Design review of a nanobody against galectin

Target galectin sequence: MAGSFNVPHRTSLPEGIRVGTVLRIRGLVPDKAGRFYVNLLCSEEPGSDAALHFNPRLDESTVVFNSLERGTWGAEERGSGIPFQRGQPFDVLLIATEDGFKAVIADSEYHHFRYRIPPGRVRALEVGGDLQLELVKIF

Starting nanobody (VHH), numbered sequentially along the chain: QWQLVESGGGLVQAGGSLRLSCTASGFISDYFDVGWYRQTAGNEREWVAFIFSGRYKDYADSVKGRFTISRDNAKNTVYLQMNSLKPEDTAVYYCAALGDDEDGPSWGQGTPVTVSS

Folding the sequences together gives this model.
Amino acid sequence: MAGSFNVPHRTSLPEGIRVGTVLRIRGLVPDKAGRFYVNLLCSEEPGSDAALHFNPRLDESTVVFNSLERGTWGAEERGSGIPFQRGQPFDVLLIATEDGFKAVIADSEYHHFRYRIPPGRVRALEVGGDLQLELVKIF
Amino acid sequence: QWQLVESGGGLVQAGGSLRLSCTASGFISDYFDVGWYRQTAGNEREWVAFIFSGRYKDYADSVKGRFTISRDNAKNTVYLQMNSLKPEDTAVYYCAALGDDEDGPSWGQGTPVTVSS
Repeated sequence: MAGSFNVPHRTSLPEGIRVGTVLRIRGLVPDKAGRFYVNLLCSEEPGSDAALHFNPRLDESTVVFNSLERGTWGAEERGSGIPFQRGQPFDVLLIATEDGFKAVIADSEYHHFRYRIPPGRVRALEVGGDLQLELVKIF
Repeated sequence: QWQLVESGGGLVQAGGSLRLSCTASGFISDYFDVGWYRQTAGNEREWVAFIFSGRYKDYADSVKGRFTISRDNAKNTVYLQMNSLKPEDTAVYYCAALGDDEDGPSWGQGTPVTVSS
């Protein structure tokens, strides 16, 4: 899945995520971007739980990681610094490891988000917010 | 259309070493990223190692410290150096291209590795 995408973009994951699954997201941060997100959703229906909400916030100079269960956000986890710049391309890997999602941004490990919801429950990937999306690939 | 060829498998005693090669034939883009996987009969393929963007490398817990993935771009080849081999490492090893192509992972035919005790 290469080239330009409409945002928000959604991909079905009918068999969920297992250890070793890699989600690759590449794109461009617009000049006036506030924030964008990648959600790992437990259903394709509105109001779905999210096993991961991965949320780069240019407006807060950090990346927020969270989960959503029955409409309630869990405890936020924040990485150190902001490995995204307005006007610049980015390359994100979200890797399902044995005990959590590892975020690797620009070839550098940024944060490890321990599982709160089993990754096998994931049914969709959604990418949205302030970005130009160029590639979404699941390995 | 491109293909992956695995080689370097064989029979080795526990504690020994092997180096597997994954060579691409045909077009290789800037996104030539490779995963190594292994499979025993009757089981699902198990992830072993990734190399992305030529620099980021990651390994399954079961092989960390014993296996090393590397790349030689001049030869369009990714290597898996397997040291301190154990009988549990016995499997058919597959490489897969993790590039931008729309078809998902492209798998090679596999190279069998047998580690005797």

All structures and binding outcomes described here were predicted by computation, and none was measured.

Candidate 1. Where Arg55→Tyr was made in CDR2, the binder's predicted affinity was essentially preserved. Arginine had formed a salt bridge with target Asp107, which the neutral tyrosine only grazed. Elsewhere, binder Tyr56 gained a hydrogen bond to target Lys102, and binder Asp100 lost its packing against target Leu135. The bridge appeared dispensable, and the starting design remained the incumbent.

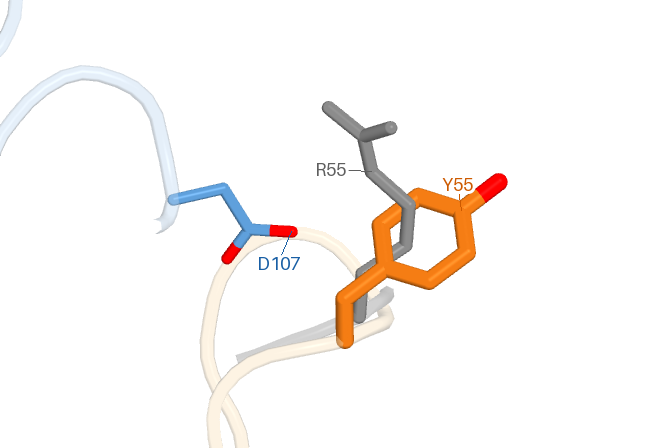
Arg55→Tyr beside target Asp107, with the old side chain in gray, the new one in orange and the target in blue. Throughout, dashed lines are the polar contacts of just the one model drawn; the text follows the consensus of the predictions, so the two can differ.

Candidate 2. In simulations of the complex, the CDR2 variant Ser53→His bound about as favorably as the incumbent. Serine had made a hydrogen bond to target Asp107. The larger histidine kept it, bonded to target Arg24 and Asp91 as well, and rested against both aspartates. These polar contacts may only have repaid the cost of displacing water from charged groups, and the replacement was not kept.

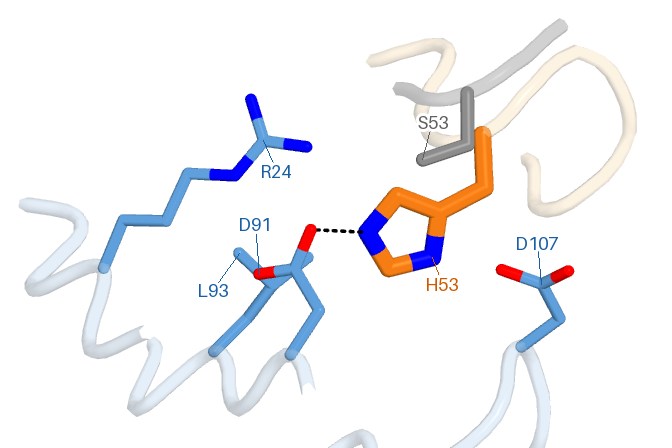
Ser53→His among target Arg24, Asp91, Leu93 and Asp107.

Candidate 3. With Glu102→Gln in CDR3, the computed affinity stayed about where it was. Glutamate had touched target Met1 and hydrogen-bonded to the backbone of Met1 and Ala2, whereas the uncharged glutamine lay against target Phe5 and Val136. Binder Trp47 picked up target Val19, while binder Ser53 and Asp100 lost contacts with target Asp107 and Leu135, respectively. Neither arrangement seemed preferred, and the incumbent stood.

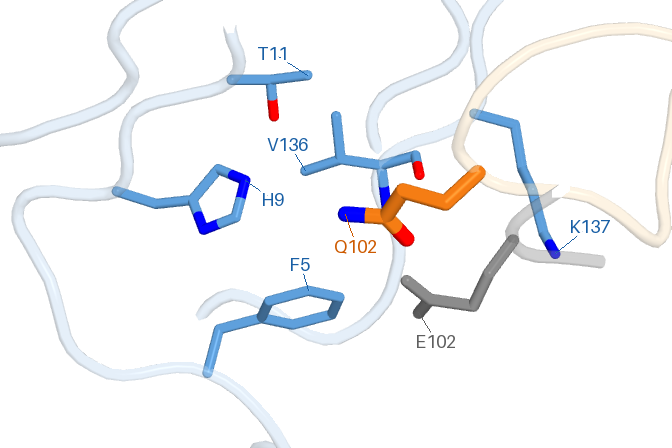
Glu102→Gln with target Phe5, His9, Thr11, Val136 and Lys137, the old binder laid onto the new pose.

Candidate 4. Gly99→Tyr in CDR3 left the binder's modelled hold much as it was. Glycine had skirted target Lys137 and Phe139, and tyrosine, despite its size, only brushed Lys137. Binder Tyr37 gained packing on target Phe139 and binder Leu98 on target Lys137, but binder Ser53 lost its bond to target Asp107. The ring apparently found little surface to cover and was not retained.

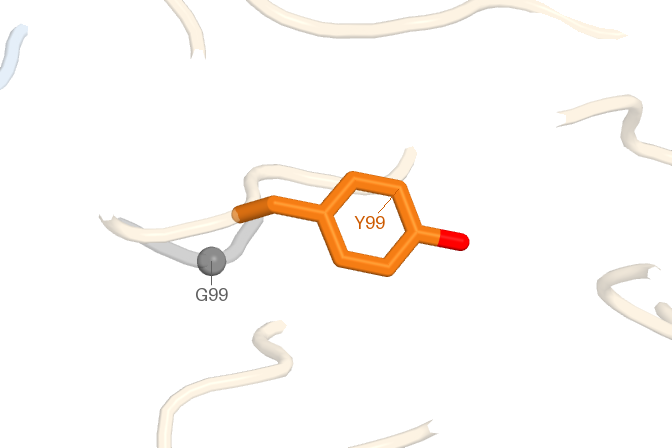
Gly99→Tyr, with no target residue near enough to draw.

Candidate 5. Bearing Tyr31→Asn in CDR1, the binder was predicted to bind with roughly unchanged strength. Tyrosine had only just reached target Arg26, and asparagine made no lasting contact. Removing a ring at the edge of the interface probably gave up little, and the incumbent kept Tyr31.

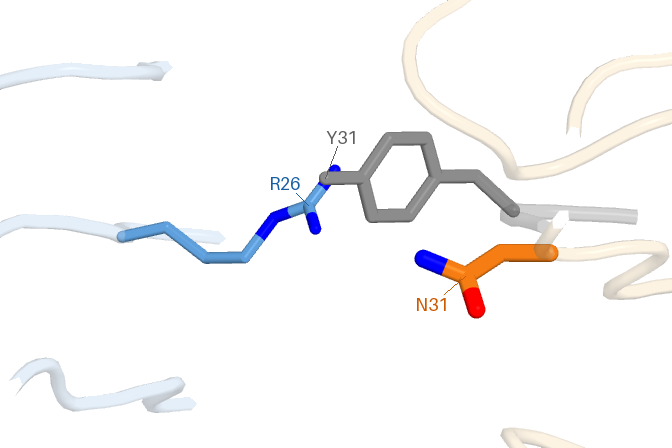
Tyr31→Asn near target Arg26.

Candidate 6. Where Tyr56→Glu was made in CDR2, predicted affinity dropped sharply. Tyrosine had packed against target Val104, but the glutamate variant could not be placed reliably, so its contacts were uncertain. A likely reason was that a carboxylate, which prefers water, could not stand in for an aromatic ring over a nonpolar surface. The replacement was rejected.

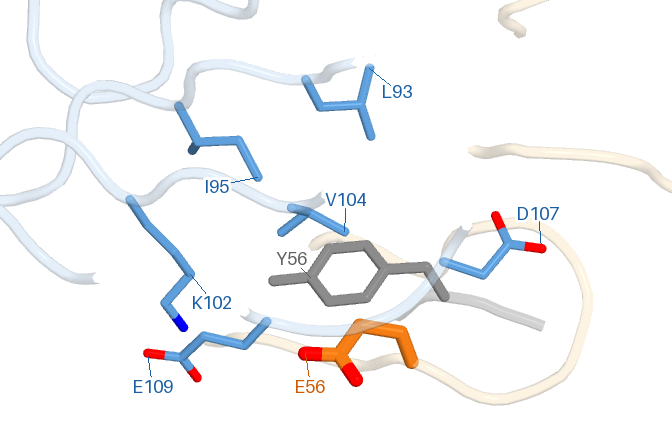
Tyr56→Glu with target Leu93, Ile95, Lys102, Val104, Asp107 and Glu109.

Candidate 7. In simulations, the CDR3 variant Leu98→Trp bound about as well as the incumbent. Leucine had leaned on target Phe139, and tryptophan covered both that ring and target Lys137. Binder Asp33 gained a salt bridge to Lys137, while binder Ser53 lost its bond to target Asp107 and binder Asp100 its packing on target Leu135. Gains and losses seemed to cancel, and Leu98 stayed.

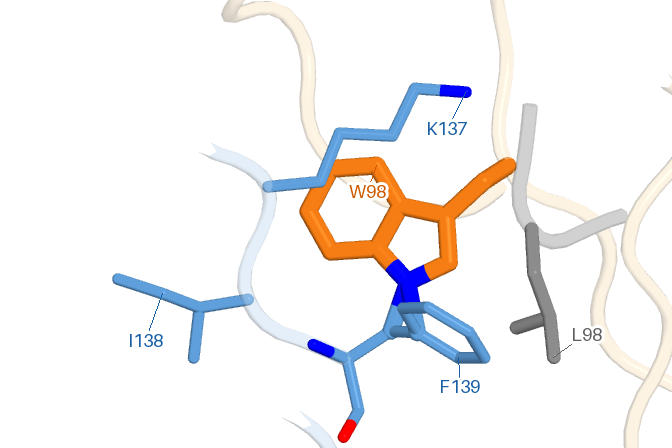
Leu98→Trp beside target Lys137, Ile138 and Phe139.

Candidate 8. With Arg55→Lys in CDR2, the expected affinity remained about level. Lysine preserved the positive charge but not the salt bridge to target Asp107, and it found no other stable partner. Binder Ser53 also lost its bond to Asp107, which suggested that neither link to that aspartate contributed much. The starting design remained the incumbent.

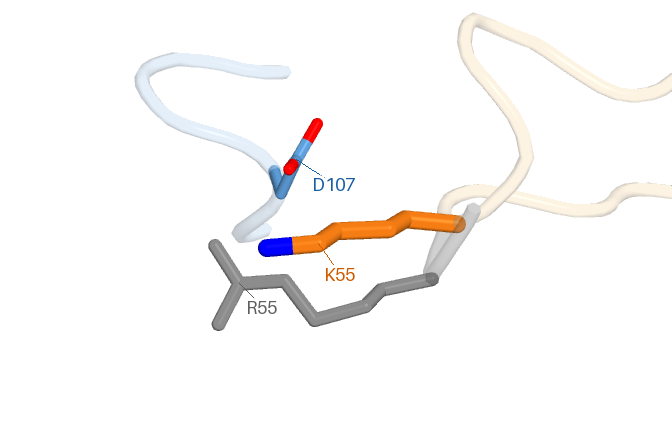
Arg55→Lys near target Asp107.

Candidate 9. Asp58→Glu in CDR2 left the predicted hold tighter than the incumbent's. Aspartate had formed a salt bridge with target Lys102; glutamate, one methylene longer, kept the bridge and also packed against the lysine. In the binder's framework, Trp47 gained contact with target Val19, and Asp61 a backbone hydrogen bond to target Glu98. Binder Ser53 and Asp100 lost their contacts with target Asp107 and Leu135. The extra reach plausibly let this side of the binder settle more closely, and the candidate became the incumbent.

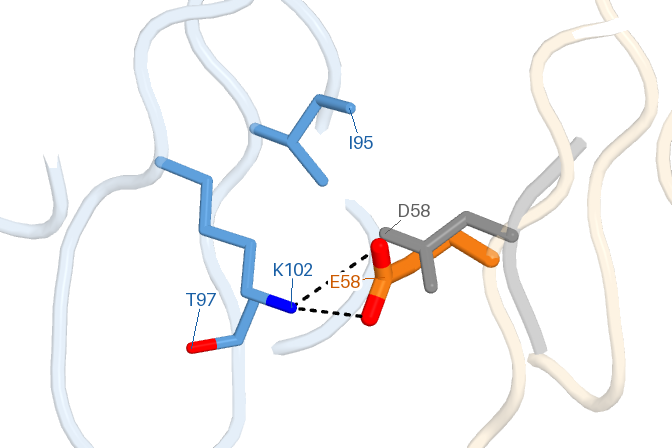
Asp58→Glu with target Ile95, Thr97 and Lys102.

Candidate 10. Bearing Arg55→Gly in CDR2, the binder was computed to bind more strongly. In the Glu58 incumbent, Arg55 had no persistent target contact, and glycine had none either, so the contacts did not explain the gain. Glycine may have allowed a loop shape less accessible to arginine, tyrosine or lysine, although the latter two were tried before Glu58 was present. Gly55 was carried forward with Glu58.

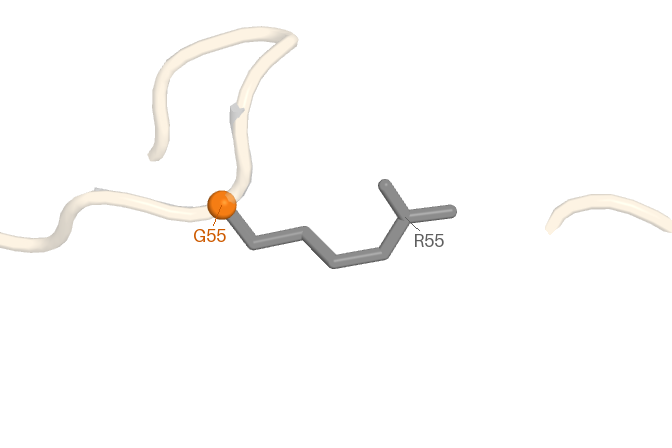
Arg55→Gly, with no target residue close enough to show.

Candidate 11. Where Phe52→Leu was made in CDR2, modelled affinity fell steeply. Phenylalanine had spanned target Val22, Leu93 and Ile95, a nonpolar patch on the strands. Leucine retained only Leu93 of these and met target Asp107 instead. Contacts shifted elsewhere too: binder Phe50 moved from target Gly20 to Ile95, and backbone hydrogen bonds were rearranged. The patch seemed to need a broad, flat ring rather than hydrophobicity alone, and Phe52 stayed.

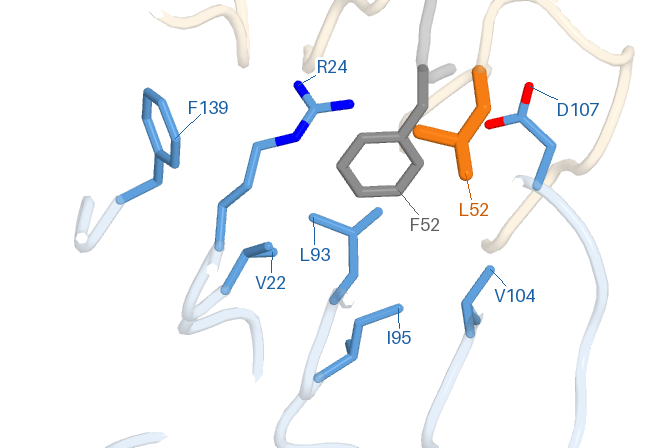
Phe52→Leu among target residues including Val22, Leu93, Ile95 and Asp107.

Candidate 12. In the simulated complex, the CDR3 variant Asp101→Ser bound about as favorably as the incumbent. Aspartate had made only glancing contact with target Lys137, and serine had no regular partner. Binder Asp100 lost a backbone hydrogen bond to that lysine at little apparent cost. A small neutral residue seemed tolerable here, but it was not adopted.

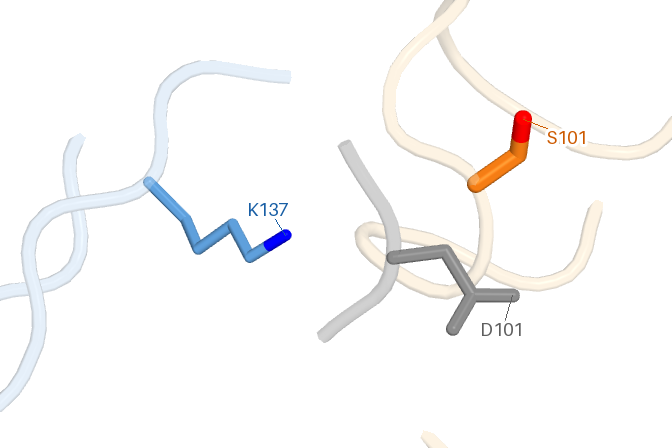
Asp101→Ser near target Lys137.

Candidate 13. With Gly54→His in CDR2, predicted affinity rose. Glycine had scarcely reached target Asp107, whereas histidine lay against it and hydrogen-bonded to the backbone of target Ala106. Binder Asp33 also gained a salt bridge to target Lys137, and both it and binder Phe50 gained packing on target Phe139. A compact polar ring appeared to suit this target loop and may have helped seat the wider interface. His54 joined Gly55 and Glu58 in the new incumbent.

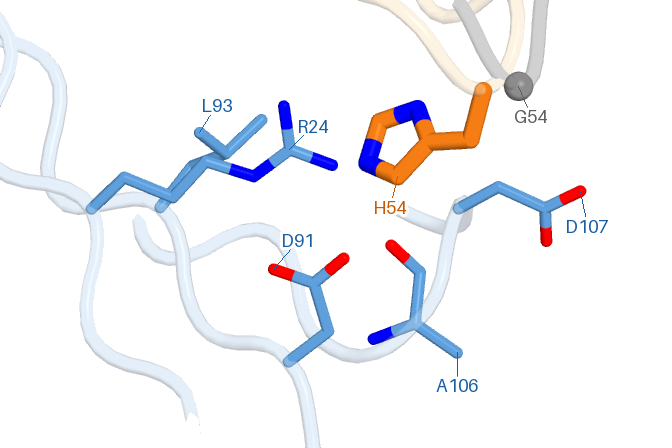
Gly54→His with target Arg24, Asp91, Leu93, Ala106 and Asp107.

Candidate 14. Tyr56→Phe in CDR2 left the computed hold about as it was. Phenylalanine kept tyrosine's packing on target Ile95 and Val104 and also touched target Lys102 and Glu109. Set beside the large loss with glutamate, this suggested that the ring mattered and the hydroxyl was optional. The incumbent retained tyrosine.

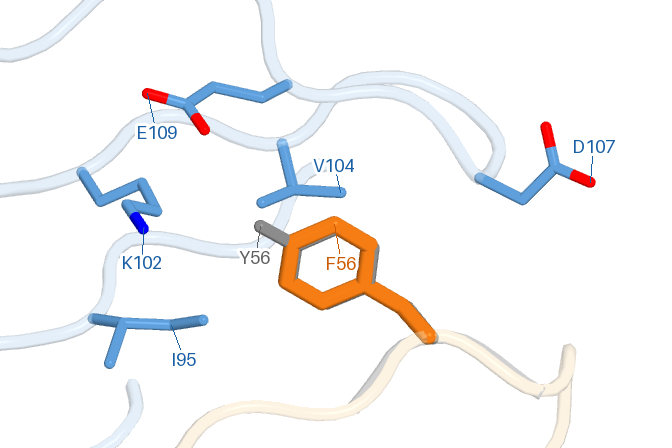
Tyr56→Phe beside target Ile95, Lys102, Val104, Asp107 and Glu109.

Candidate 15. Bearing Asp33→Glu in CDR1, the binder was predicted to bind far less strongly. Aspartate had bridged target Arg24 and Lys137 while resting on target Phe139; glutamate kept only the Arg24 bridge. Binder Phe50, Ser53 and His54 lost their respective contacts with target Phe139, Arg24 and Ala106, although binder Gly99 gained a backbone bond to Lys137. The lengthening that helped at position 58 probably disturbed a close fit here, and it was rejected.

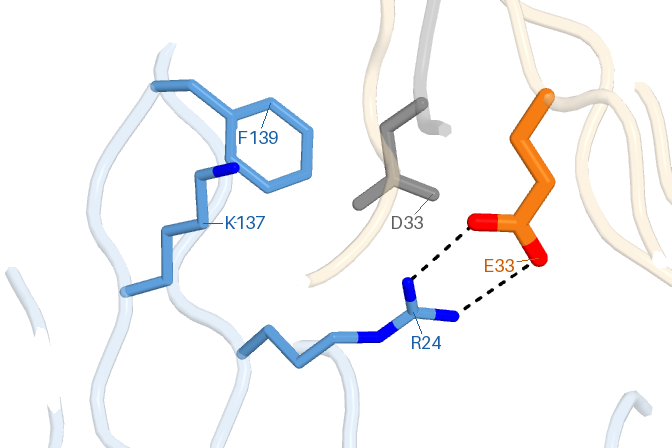
Asp33→Glu with target Arg24, Lys137 and Phe139.

Candidate 16. Where Asp101→Arg was made in CDR3, expected affinity dropped a long way. Aspartate had grazed target Ala2 and arginine merely grazed target Lys137, so direct contacts explained little. Binder Tyr56 and Gly99 gained contacts, but binder Asp33 lost target Lys137 and Phe139, and binder Glu58 lost target Ile95. Since serine had been tolerated in the previous incumbent, added bulk or positive charge near Lys137 was a likelier cause than loss of the acid. Asp101 stayed.

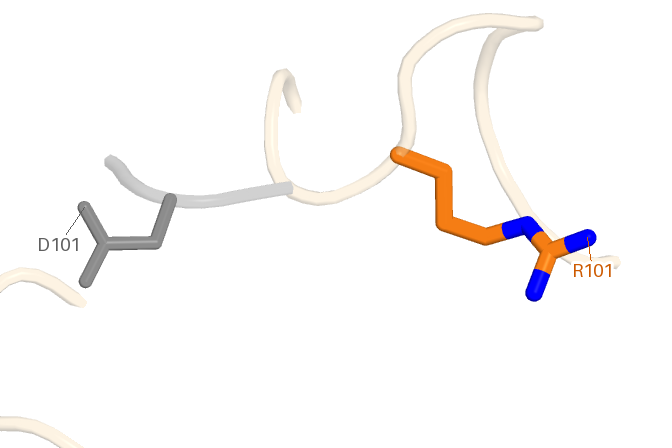
Asp101→Arg, with the old binder laid onto the new pose and no target residue near enough to draw.

Candidate 17. In simulations, the CDR2 variant His54→Trp bound far less favorably than the incumbent. Tryptophan still lay against target Asp107 but lacked histidine's bond to the target Ala106 backbone. Binder Asp33 lost target Lys137 and Phe139, and binder Phe52 came away from target Val22. The larger ring may have pushed the binder out of register, and histidine was kept.

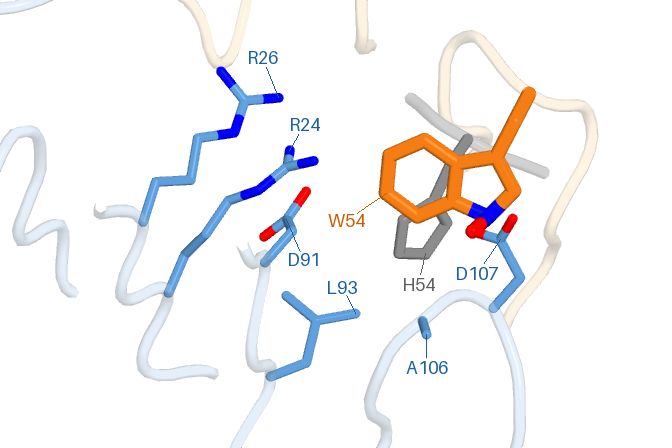
His54→Trp among target Arg24, Arg26, Asp91, Leu93, Ala106 and Asp107.

Candidate 18. With Asp100→Pro in CDR3, predicted affinity fell. Aspartate had formed salt bridges with target Arg26 and Lys137, packed on target Leu135, and made backbone-to-backbone bonds with target Met1 and Ala2. Proline made only a backbone bond to Lys137. Binder Asp33 and Leu98 lost their polar links to that lysine, and binder Tyr56 lost target Ile95. Proline's lack of both a charge and a backbone NH likely contributed, and the incumbent stood.

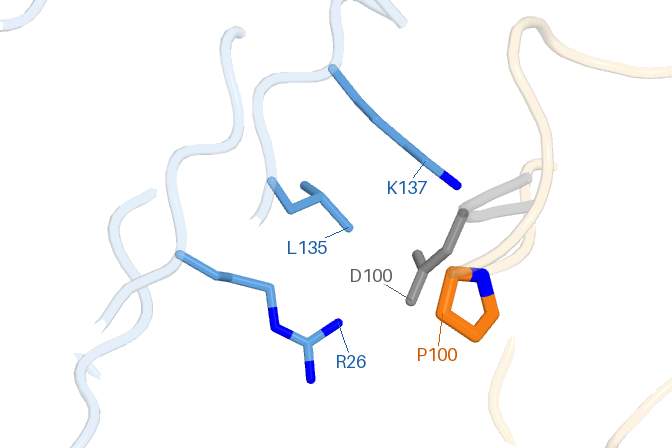
Asp100→Pro with target Arg26, Leu135 and Lys137.

The best design overall combined Gly54→His, Arg55→Gly and Asp58→Glu, all in CDR2. Its interface was modelled with confidence, and it was predicted to bind far better than the starting nanobody.

Final sequence: QWQLVESGGGLVQAGGSLRLSCTASGFISDYFDVGWYRQTAGNEREWVAFIFSHGYKEYADSVKGRFTISRDNAKNTVYLQMNSLKPEDTAVYYCAALGDDEDGPSWGQGTPVTVSS

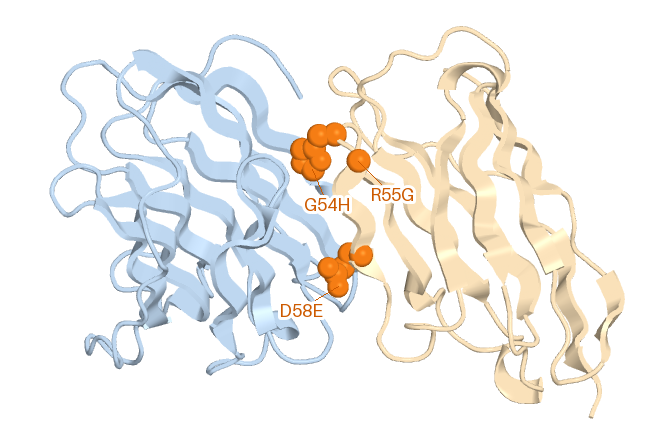
The whole final complex, with the target in pale blue, the binder in pale orange and side chains that differ from the start as orange spheres.

The predictions favored aromatic cover over the target's nonpolar strands: binder Phe52 across target Val22, Leu93 and Ile95, and tyrosine or phenylalanine at binder position 56 over target Ile95 and Val104. Binder Tyr37, Phe50, Ala96, Leu98 and Pro105 gathered around target Phe139, although only Leu98 was varied among them.

Around that core, they favored acids matched in length to the target's basic residues: binder Asp33 between target Arg24 and Lys137, the longer binder Glu58 at target Lys102, and binder Asp100 at target Arg26 and Lys137. They also preferred histidine at binder position 54, against target Ala106 and Asp107, with glycine next to it at 55.

The replacements tried at binder positions 31, 53, 98, 99 and 102 made little predicted difference, even when they added contacts. The changes to avoid, on these predictions, were a smaller aliphatic residue at 52, an acid at 56, a longer acid at 33, an oversized ring at 54, proline at 100 and arginine at 101.